Substitutions in a nanobody against an HxlR-type protein

Our target is an HTH hxlR-type domain-containing protein, from a family of helix-turn-helix DNA-binding proteins.

Target sequence: MQTDVNKERICPVAKTLSLIGGKWKGLLIYRLIDGKKRFNELQRMNPRISHRSLTLQLRELEASGLIKRTVYPVIPPKVEYELTELGQSMKPIIIAMYQWGRDYQDKESEGTASAKQTR

Starting nanobody sequence: EVQLVESGGGLVRAGGSLRLSCAASLRTSSYSIIVMGWFRQDPGKEREFVAAISLYDGSTSYPDSVKGRFTISKDNARNAVYLQMNNLKPEDTAVYYCAVYLENIDTLDMREYWGQGTQVTVSS

Co-folded model of the target and the binder:
């Protein structure tokens, strides 16, 4: 089914969210910005995600073309994940999310500290 | 839940060739094969890595001791790998073991399985 330009088109923001939205996908892209990671490394960086959920998230990111999975022929086998060229192009978006989130958290801390002082 | 059938070993003179074969029969849908390879071992010594191949992209790995003489290849339809051993030397004499590495499709946990071994003897 093809989007018709003369009708409702998919919002580009909605398209981006369809690729990196949800609880984990943006975090996983963030964790891969600085290089290849193994499954257990990604698990340790995000300890609340289950093995099954992490597997699913990585498969979906791979299917979207944002990451690639490499199975090295070494003994024991080494499996690594890394951003594709397309995945790397998401970096400005992920960094913007990080910066906005950090600033928001700083404001929350100021509000919480201020509330404690008025009590 | 994995059966491994190794073949192709035997006695050969130095400078000769042998082709080892290893076919894996997978009895479960919970795992997929990701890497297959070969090790060799003399009695009383440590196992030595010989060759491995990724079943995803066909990339291969060899130690310096066999590089240029041994070639591993795959047949994904049969879940099989072959080790072509050329220019064999007496020091290549060993029991050769097929190794299969499986990955759980849901959790990515890995399991390894080993063949029974096939004798390769290289005489002077």
């Amino acid at each position: 089914m093809q989007t018709d330009v003369n009708k409702e088109r998919i919002c580009p923001v909605a398209k981006t969210l369809s690729l990196i939205g949800g609880k984990w996908k943006g975090l996983l892209i963030y964790r891969l910005i600085d290089g290849k990671k193994r499954f257990n490394e990604l698990q340790r960086m995000n300890p609340r995600i289950s093995h099954r959920s992490l597997t699913l998230q990585l498969r979906e990111l791979e299917a979207s073309g944002l990451i690639k999975r490499t199975v090295y022929p070494v003994i024991p086998p080494k499996v690594e994940y890394e951003l594709t060229e397309l995945g790397q192009s998401m970096k400005p978006i992920i960094i913007a999310m990080y910066q906005w989130g950090r600033d928001y958290q700083d404001k929350e801390s100021e509000g919480t500290a201020s509330a404690k002082q008025t009590r | 839940e994995v059966q491994l059938v190794e073949s192709g070993g035997g006695l050969v003179r130095a400078g000769g060739s042998l082709r080892l074969s290893c076919a894996a029969s997978l009895r479960t849908s919970s795992y997929s094969i990701i890497v297959m390879g070969w090790f060799r071992q003399d009695p009383g010594k440590e196992r030595e890595f010989v060759a491995a191949i990724s079943l995803y992209d066909g990339s291969t790995s060899y130690p310096d001791s066999v590089k240029g003489r041994f070639t591993i290849s795959k047949d994904n339809a049969r879940n099989a790998v072959y080790l072509q051993m050329n220019n064999l030397k007496p020091e290549d004499t060993a029991v050769y073991y097929c190794a299969v590495y499986l990955e759980n499709i849901d959790t990515l946990d890995m399991r390894e399985y080993w063949g029974q071994g096939t004798q390769v003897t290289v005489s002077s």

The target's site includes a largely hydrophobic loop from Tyr72 to Pro77, strands bearing Arg69, Val71 and Val79, and a more polar helical surface with Phe39, His51, Arg52, Thr55, Arg59 and Glu62. Numbering is sequential along each chain and follows no antibody scheme.

All structures and binding effects here are computed predictions, not measurements. Each round is compared with the parent sequence, the best design up to that point.

True or false: relative to the starting nanobody, would I53M with Y101F favor binding?

Prediction: True, by a large margin, and this becomes the parent sequence. In CDR3, Tyr101 lies against target Ile75 and Pro77; Phe101 keeps both and adds Pro76. Shedding a hydroxyl plausibly suits this nonpolar loop. Binder position 53, in CDR2, only grazes target Pro73 either way. Binder Ser54 gains contact with Pro73, while framework Phe49 leaves target Ile75. Neither substitution can be credited alone.

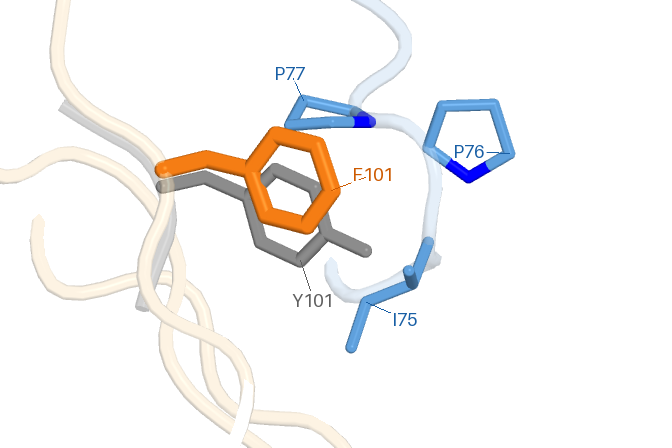
Y101F beside target Ile75, Pro76 and Pro77, with the old side chain gray, the new one orange and target residues blue. Only one of the repeated predictions is pictured each time, with dashes for its possible hydrogen bonds; some don't hold up in repeat predictions, and the text doesn't count them.

Could you tell me whether M53I with S54N tends to improve or spoil binding?

Prediction: It tends to spoil it, so the parent stays. The restored Ile53 still only brushes target Pro73. Binder Asn54 keeps serine's hydrogen bond to the target Val71 backbone but loses its packing against Val71 and Pro73. Binder Tyr56 and Asp106 lose packing too, though Phe49 regains target Ile75. Either substitution could be responsible.

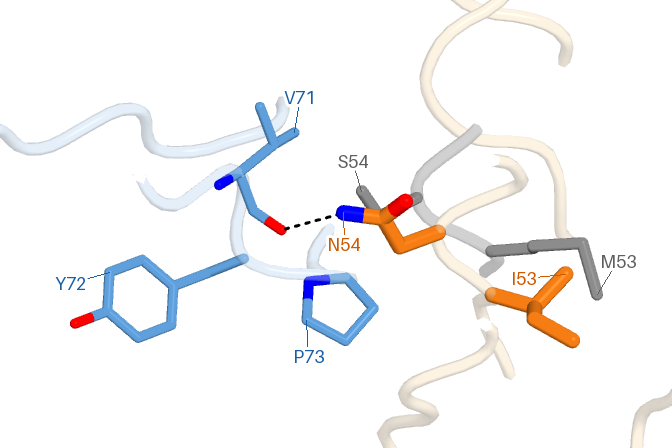
S54N and M53I with target Val71, Tyr72 and Pro73.

Is S61R expected to increase affinity for the target?

Prediction: No; a decrease is expected. Ser61 in CDR2 rests on target Pro73 and hydrogen-bonds to its backbone. Arginine touches both Pro73 and Val74 but gives up that bond, suggesting that a short, well-placed hydroxyl is worth more here than extra reach.

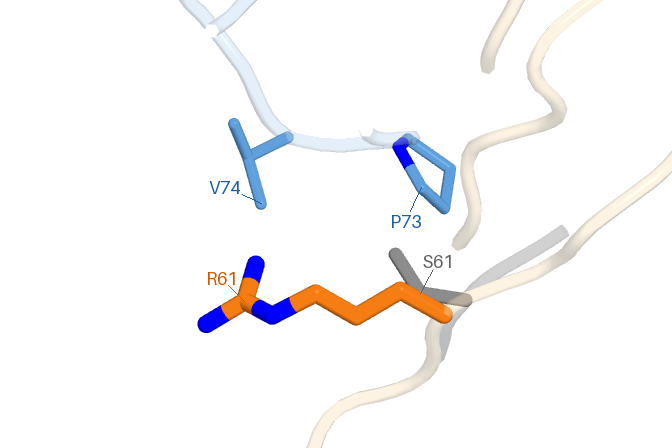
S61R with target Pro73 and Val74.

What do you predict for complex formation with A99M and D106P?

Prediction: Complex formation is disfavored. In CDR3, Met99 settles against target Ile75, which alanine hardly reaches, but binder Ala52 loses that contact. Pro106 merely skims target Thr55 and Arg59, giving up aspartate's salt bridge to Arg52 and backbone hydrogen bond to Thr55. Those polar losses are a plausible cause, though Met99 may contribute.

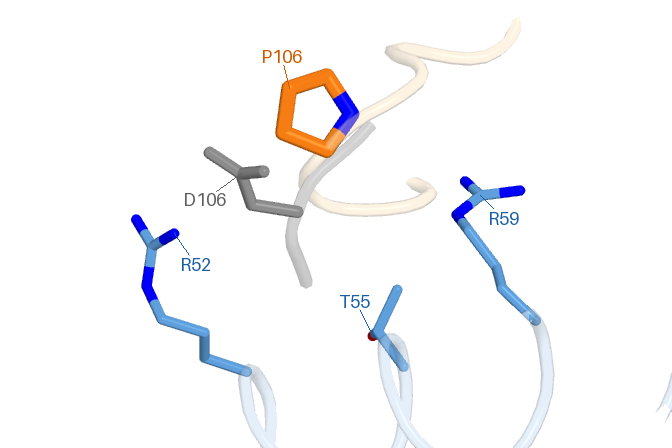
D106P with target Arg52, Thr55 and Arg59.

What does E103D do to the interaction?

Prediction: It loosens the interaction. Both acids at this CDR3 position form a salt bridge with target Arg69, so the contacts do not explain the result. Perhaps the shorter aspartate reaches its partner with poorer geometry.

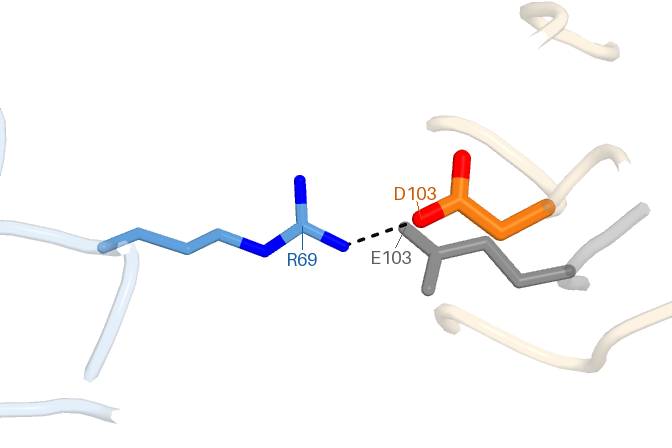
E103D with target Arg69.

How do T60P and T107F change binding?

Prediction: They erode binding. Position 60 in CDR2 stays at the fringe of target Pro73. In CDR3, Thr107 leans on target His51, whereas Phe107 leans on Arg52, and binder Asp106 loses its packing against that arginine. The ring may crowd its neighbor, or proline may strain CDR2.

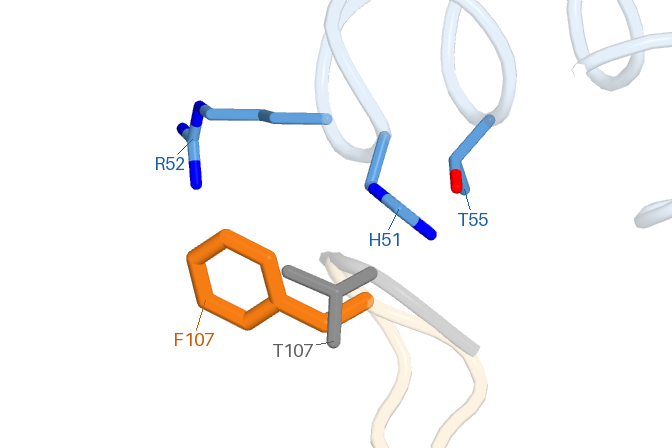
T107F with target His51, Arg52 and Thr55.

True or false: relative to the parent sequence, would V35Y favor binding?

Prediction: False; it would strongly disfavor binding. Val35 in CDR1 sits against target Pro77. The tyrosine variant cannot be placed reliably on the target, so its contacts are unknown. A large ring may simply not fit where valine does.

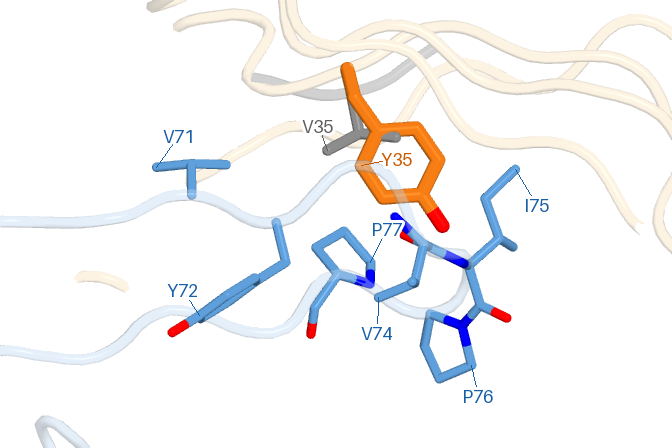
V35Y, laid onto the parent's pose, with target Val71, Tyr72 and Val74 through Pro77.

Would you say D109E tends to improve or spoil binding?

Prediction: It seems to do neither, and the parent stays. Asp109 in CDR3 has only a glancing contact with target His51, and glutamate finds no lasting partner. In this parent there appears to be little to lose.

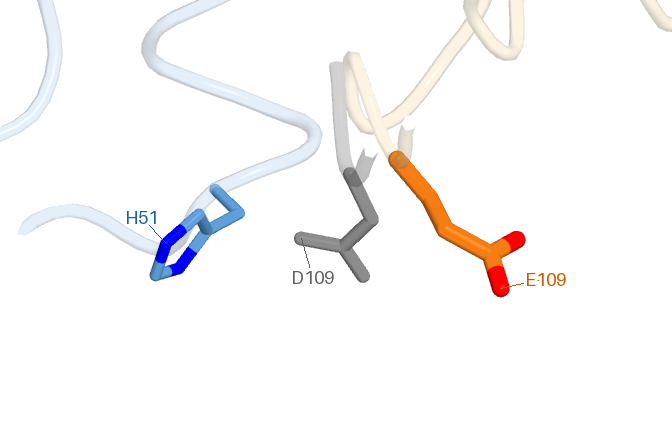
D109E with target His51.

Are E103R and I105W together expected to increase affinity?

Prediction: No; a large decrease is expected. In CDR3, Arg103 forfeits the salt bridge to target Arg69, whose charge it now shares, and finds no stable replacement. Trp105 lies across target Arg69, Val71 and Val79, but Ile105's backbone hydrogen bond to target Arg59 is gone, as is binder Asp106's to target Thr55. New packing apparently cannot repay these losses, though we cannot divide the blame.

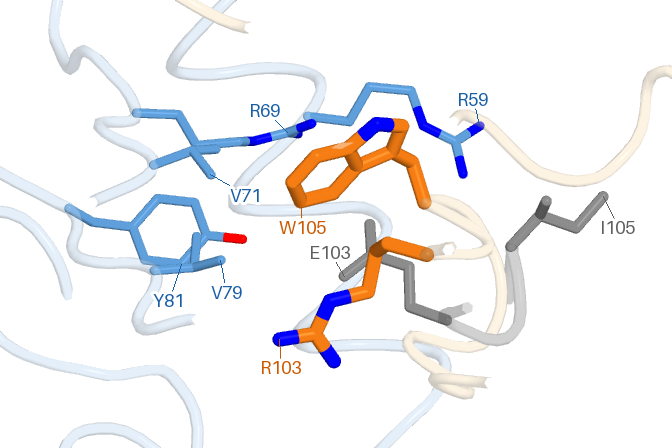
I105W and E103R with target Arg59, Arg69, Val71, Val79 and Tyr81.

What do you predict for complex formation with L108S?

Prediction: Complex formation is favored, and Ser108 joins Met53 and Phe101 in the parent sequence. Leucine at this CDR3 position rests against target Phe39 and Thr55. Serine keeps the Phe39 contact and hydrogen-bonds to Thr55 through both backbone and side chain, while binder Thr107 gains a backbone bond to the same threonine. A small polar residue seems to let the loop pair more closely with this helix.

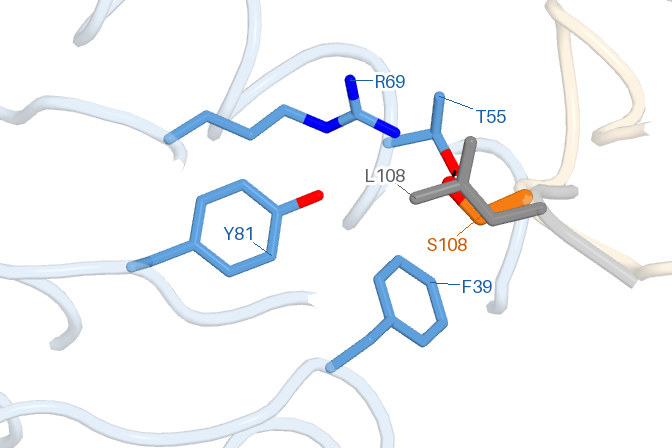
L108S with target Phe39, Thr55, Arg69 and Tyr81.

What does S108P do to the interaction?

Prediction: It loosens the interaction greatly. Proline touches target Phe39 and His51, but both of serine's bonds to target Thr55 vanish. So do the bonds from binder Thr107 to Thr55 and from binder Asp109 to His51. With neither a hydroxyl nor a backbone NH, proline probably cannot sustain this network.

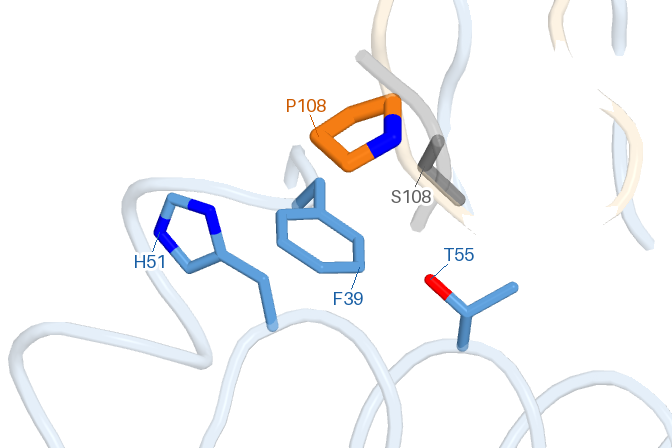
S108P with target Phe39, His51 and Thr55.

Briefly, how do S54N and R111K change binding?

Prediction: They leave binding about as it is, and neither is kept. Binder Asn54 retains the hydrogen bond and packing with target Val71 but loses Pro73. Binder Tyr56 loses its bond to target Glu62 and its packing against Arg69 and Val71. Position 111 in CDR3 has no consistent target contact either way. The contacts do not explain why these losses cost so little.

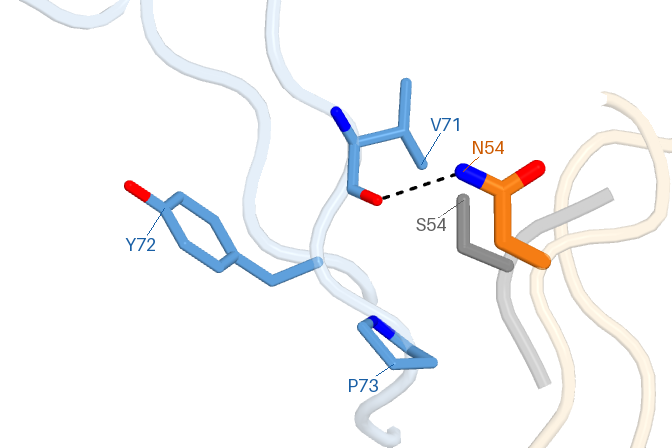
S54N with target Val71, Tyr72 and Pro73.

True or false: relative to the parent sequence, would S54N with M110I favor binding?

Prediction: False; binding would be essentially unaffected, so the parent stays. Binder Asn54 and Tyr56 change as in the previous round. In CDR3, Met110 lies against target Pro77 and Val79, while isoleucine holds on to neither. That packing appears dispensable, at least in this combination.

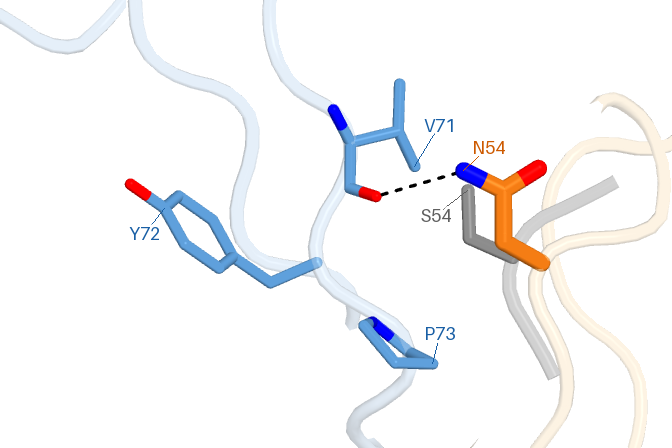
S54N beside target Val71, Tyr72 and Pro73.

Could you tell me whether R111K alone tends to improve or spoil binding?

Prediction: It seems to do neither, and is not kept. The positive charge is preserved, and neither side chain steadily engages the target. This suggests that S54N was also roughly neutral when paired with it. It hints, too, that removing Met53 mattered in the second round, although that parent was different.

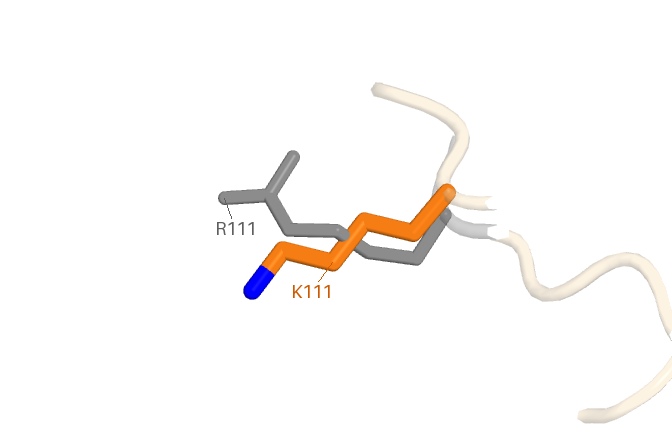
R111K, with no target residue close enough to be drawn.

Is S108D expected to increase affinity?

Prediction: No; a large decrease is expected. Aspartate still meets target Phe39, but the bonds from binder positions 107 and 108 to target Thr55 disappear, along with binder Asp109's bond to target His51. Polarity alone seems insufficient: a carboxylate is bulkier than a hydroxyl, costly to bury and unable to donate a hydrogen bond.

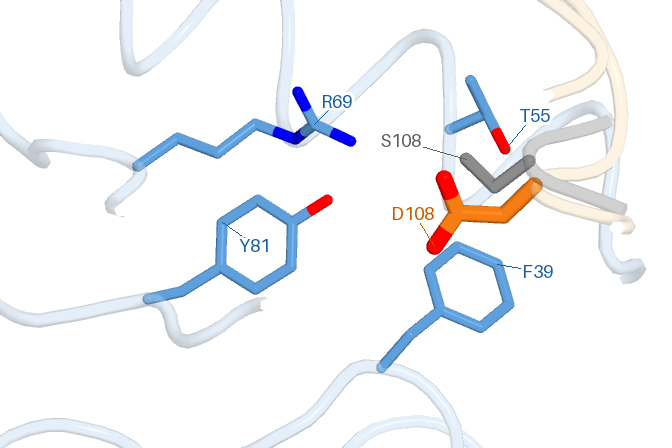
S108D with target Phe39, Thr55, Arg69 and Tyr81.

What do you predict for complex formation with S108G?

Prediction: Complex formation is strongly disfavored. Glycine loses target Phe39 and only grazes Thr55, and binder Asp109 again loses its bond to target His51. Smallness alone seems insufficient too, since glycine offers no hydroxyl and may leave the loop too flexible.

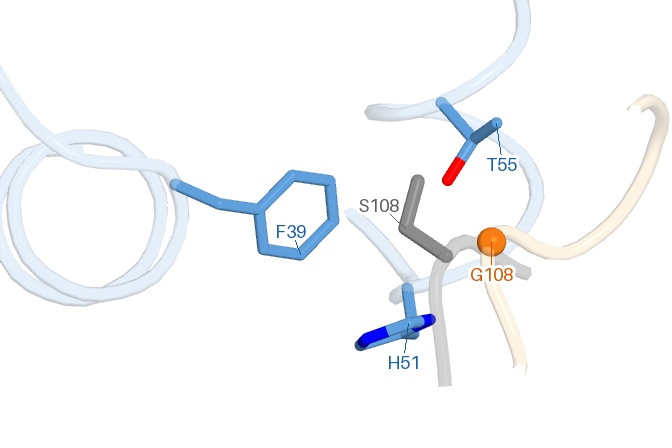
S108G with target Phe39, His51 and Thr55.

The best design overall carries I53M, Y101F and L108S. It is predicted to bind far better than the starting nanobody, with moderate confidence in the modelled interface.

Final sequence: EVQLVESGGGLVRAGGSLRLSCAASLRTSSYSIIVMGWFRQDPGKEREFVAAMSLYDGSTSYPDSVKGRFTISKDNARNAVYLQMNNLKPEDTAVYYCAVFLENIDTSDMREYWGQGTQVTVSS

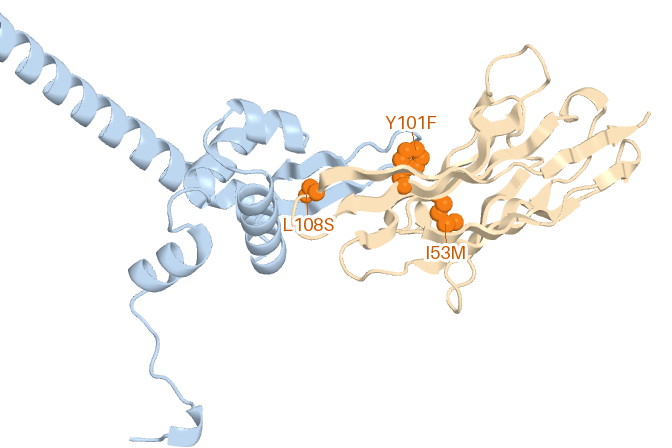
The whole final complex, with the target pale blue, the binder pale orange and the side chains that differ from the start as orange spheres.

So what does this target want from a binder? Around its Val71 to Pro77 stretch, the predictions favor a fitted nonpolar surface, supplied by binder Ile34, Val35, Phe39, Ala52 and Phe101. Compact valine does far better than tyrosine at 35, and the gain with Phe101 comes in company with Met53. Binder Ser54 and Ser61 hydrogen-bond to the backbone of this stretch; asparagine appears tolerated at 54 in the final background, while arginine at 61 is disfavored.

On the polar side, the predictions favor binder Glu103 over the shorter aspartate opposite target Arg69, and designs that keep binder Asp106 paired with target Arg52. The clearest preference is for serine at binder position 108, bonded to target Thr55, where leucine does worse and proline, aspartate and glycine do far worse. Conservative substitutions at binder positions 109 to 111 make little predicted difference where tried. What the predictions advise against is trading CDR3's salt bridges and hydrogen bonds for bulk or rigidity.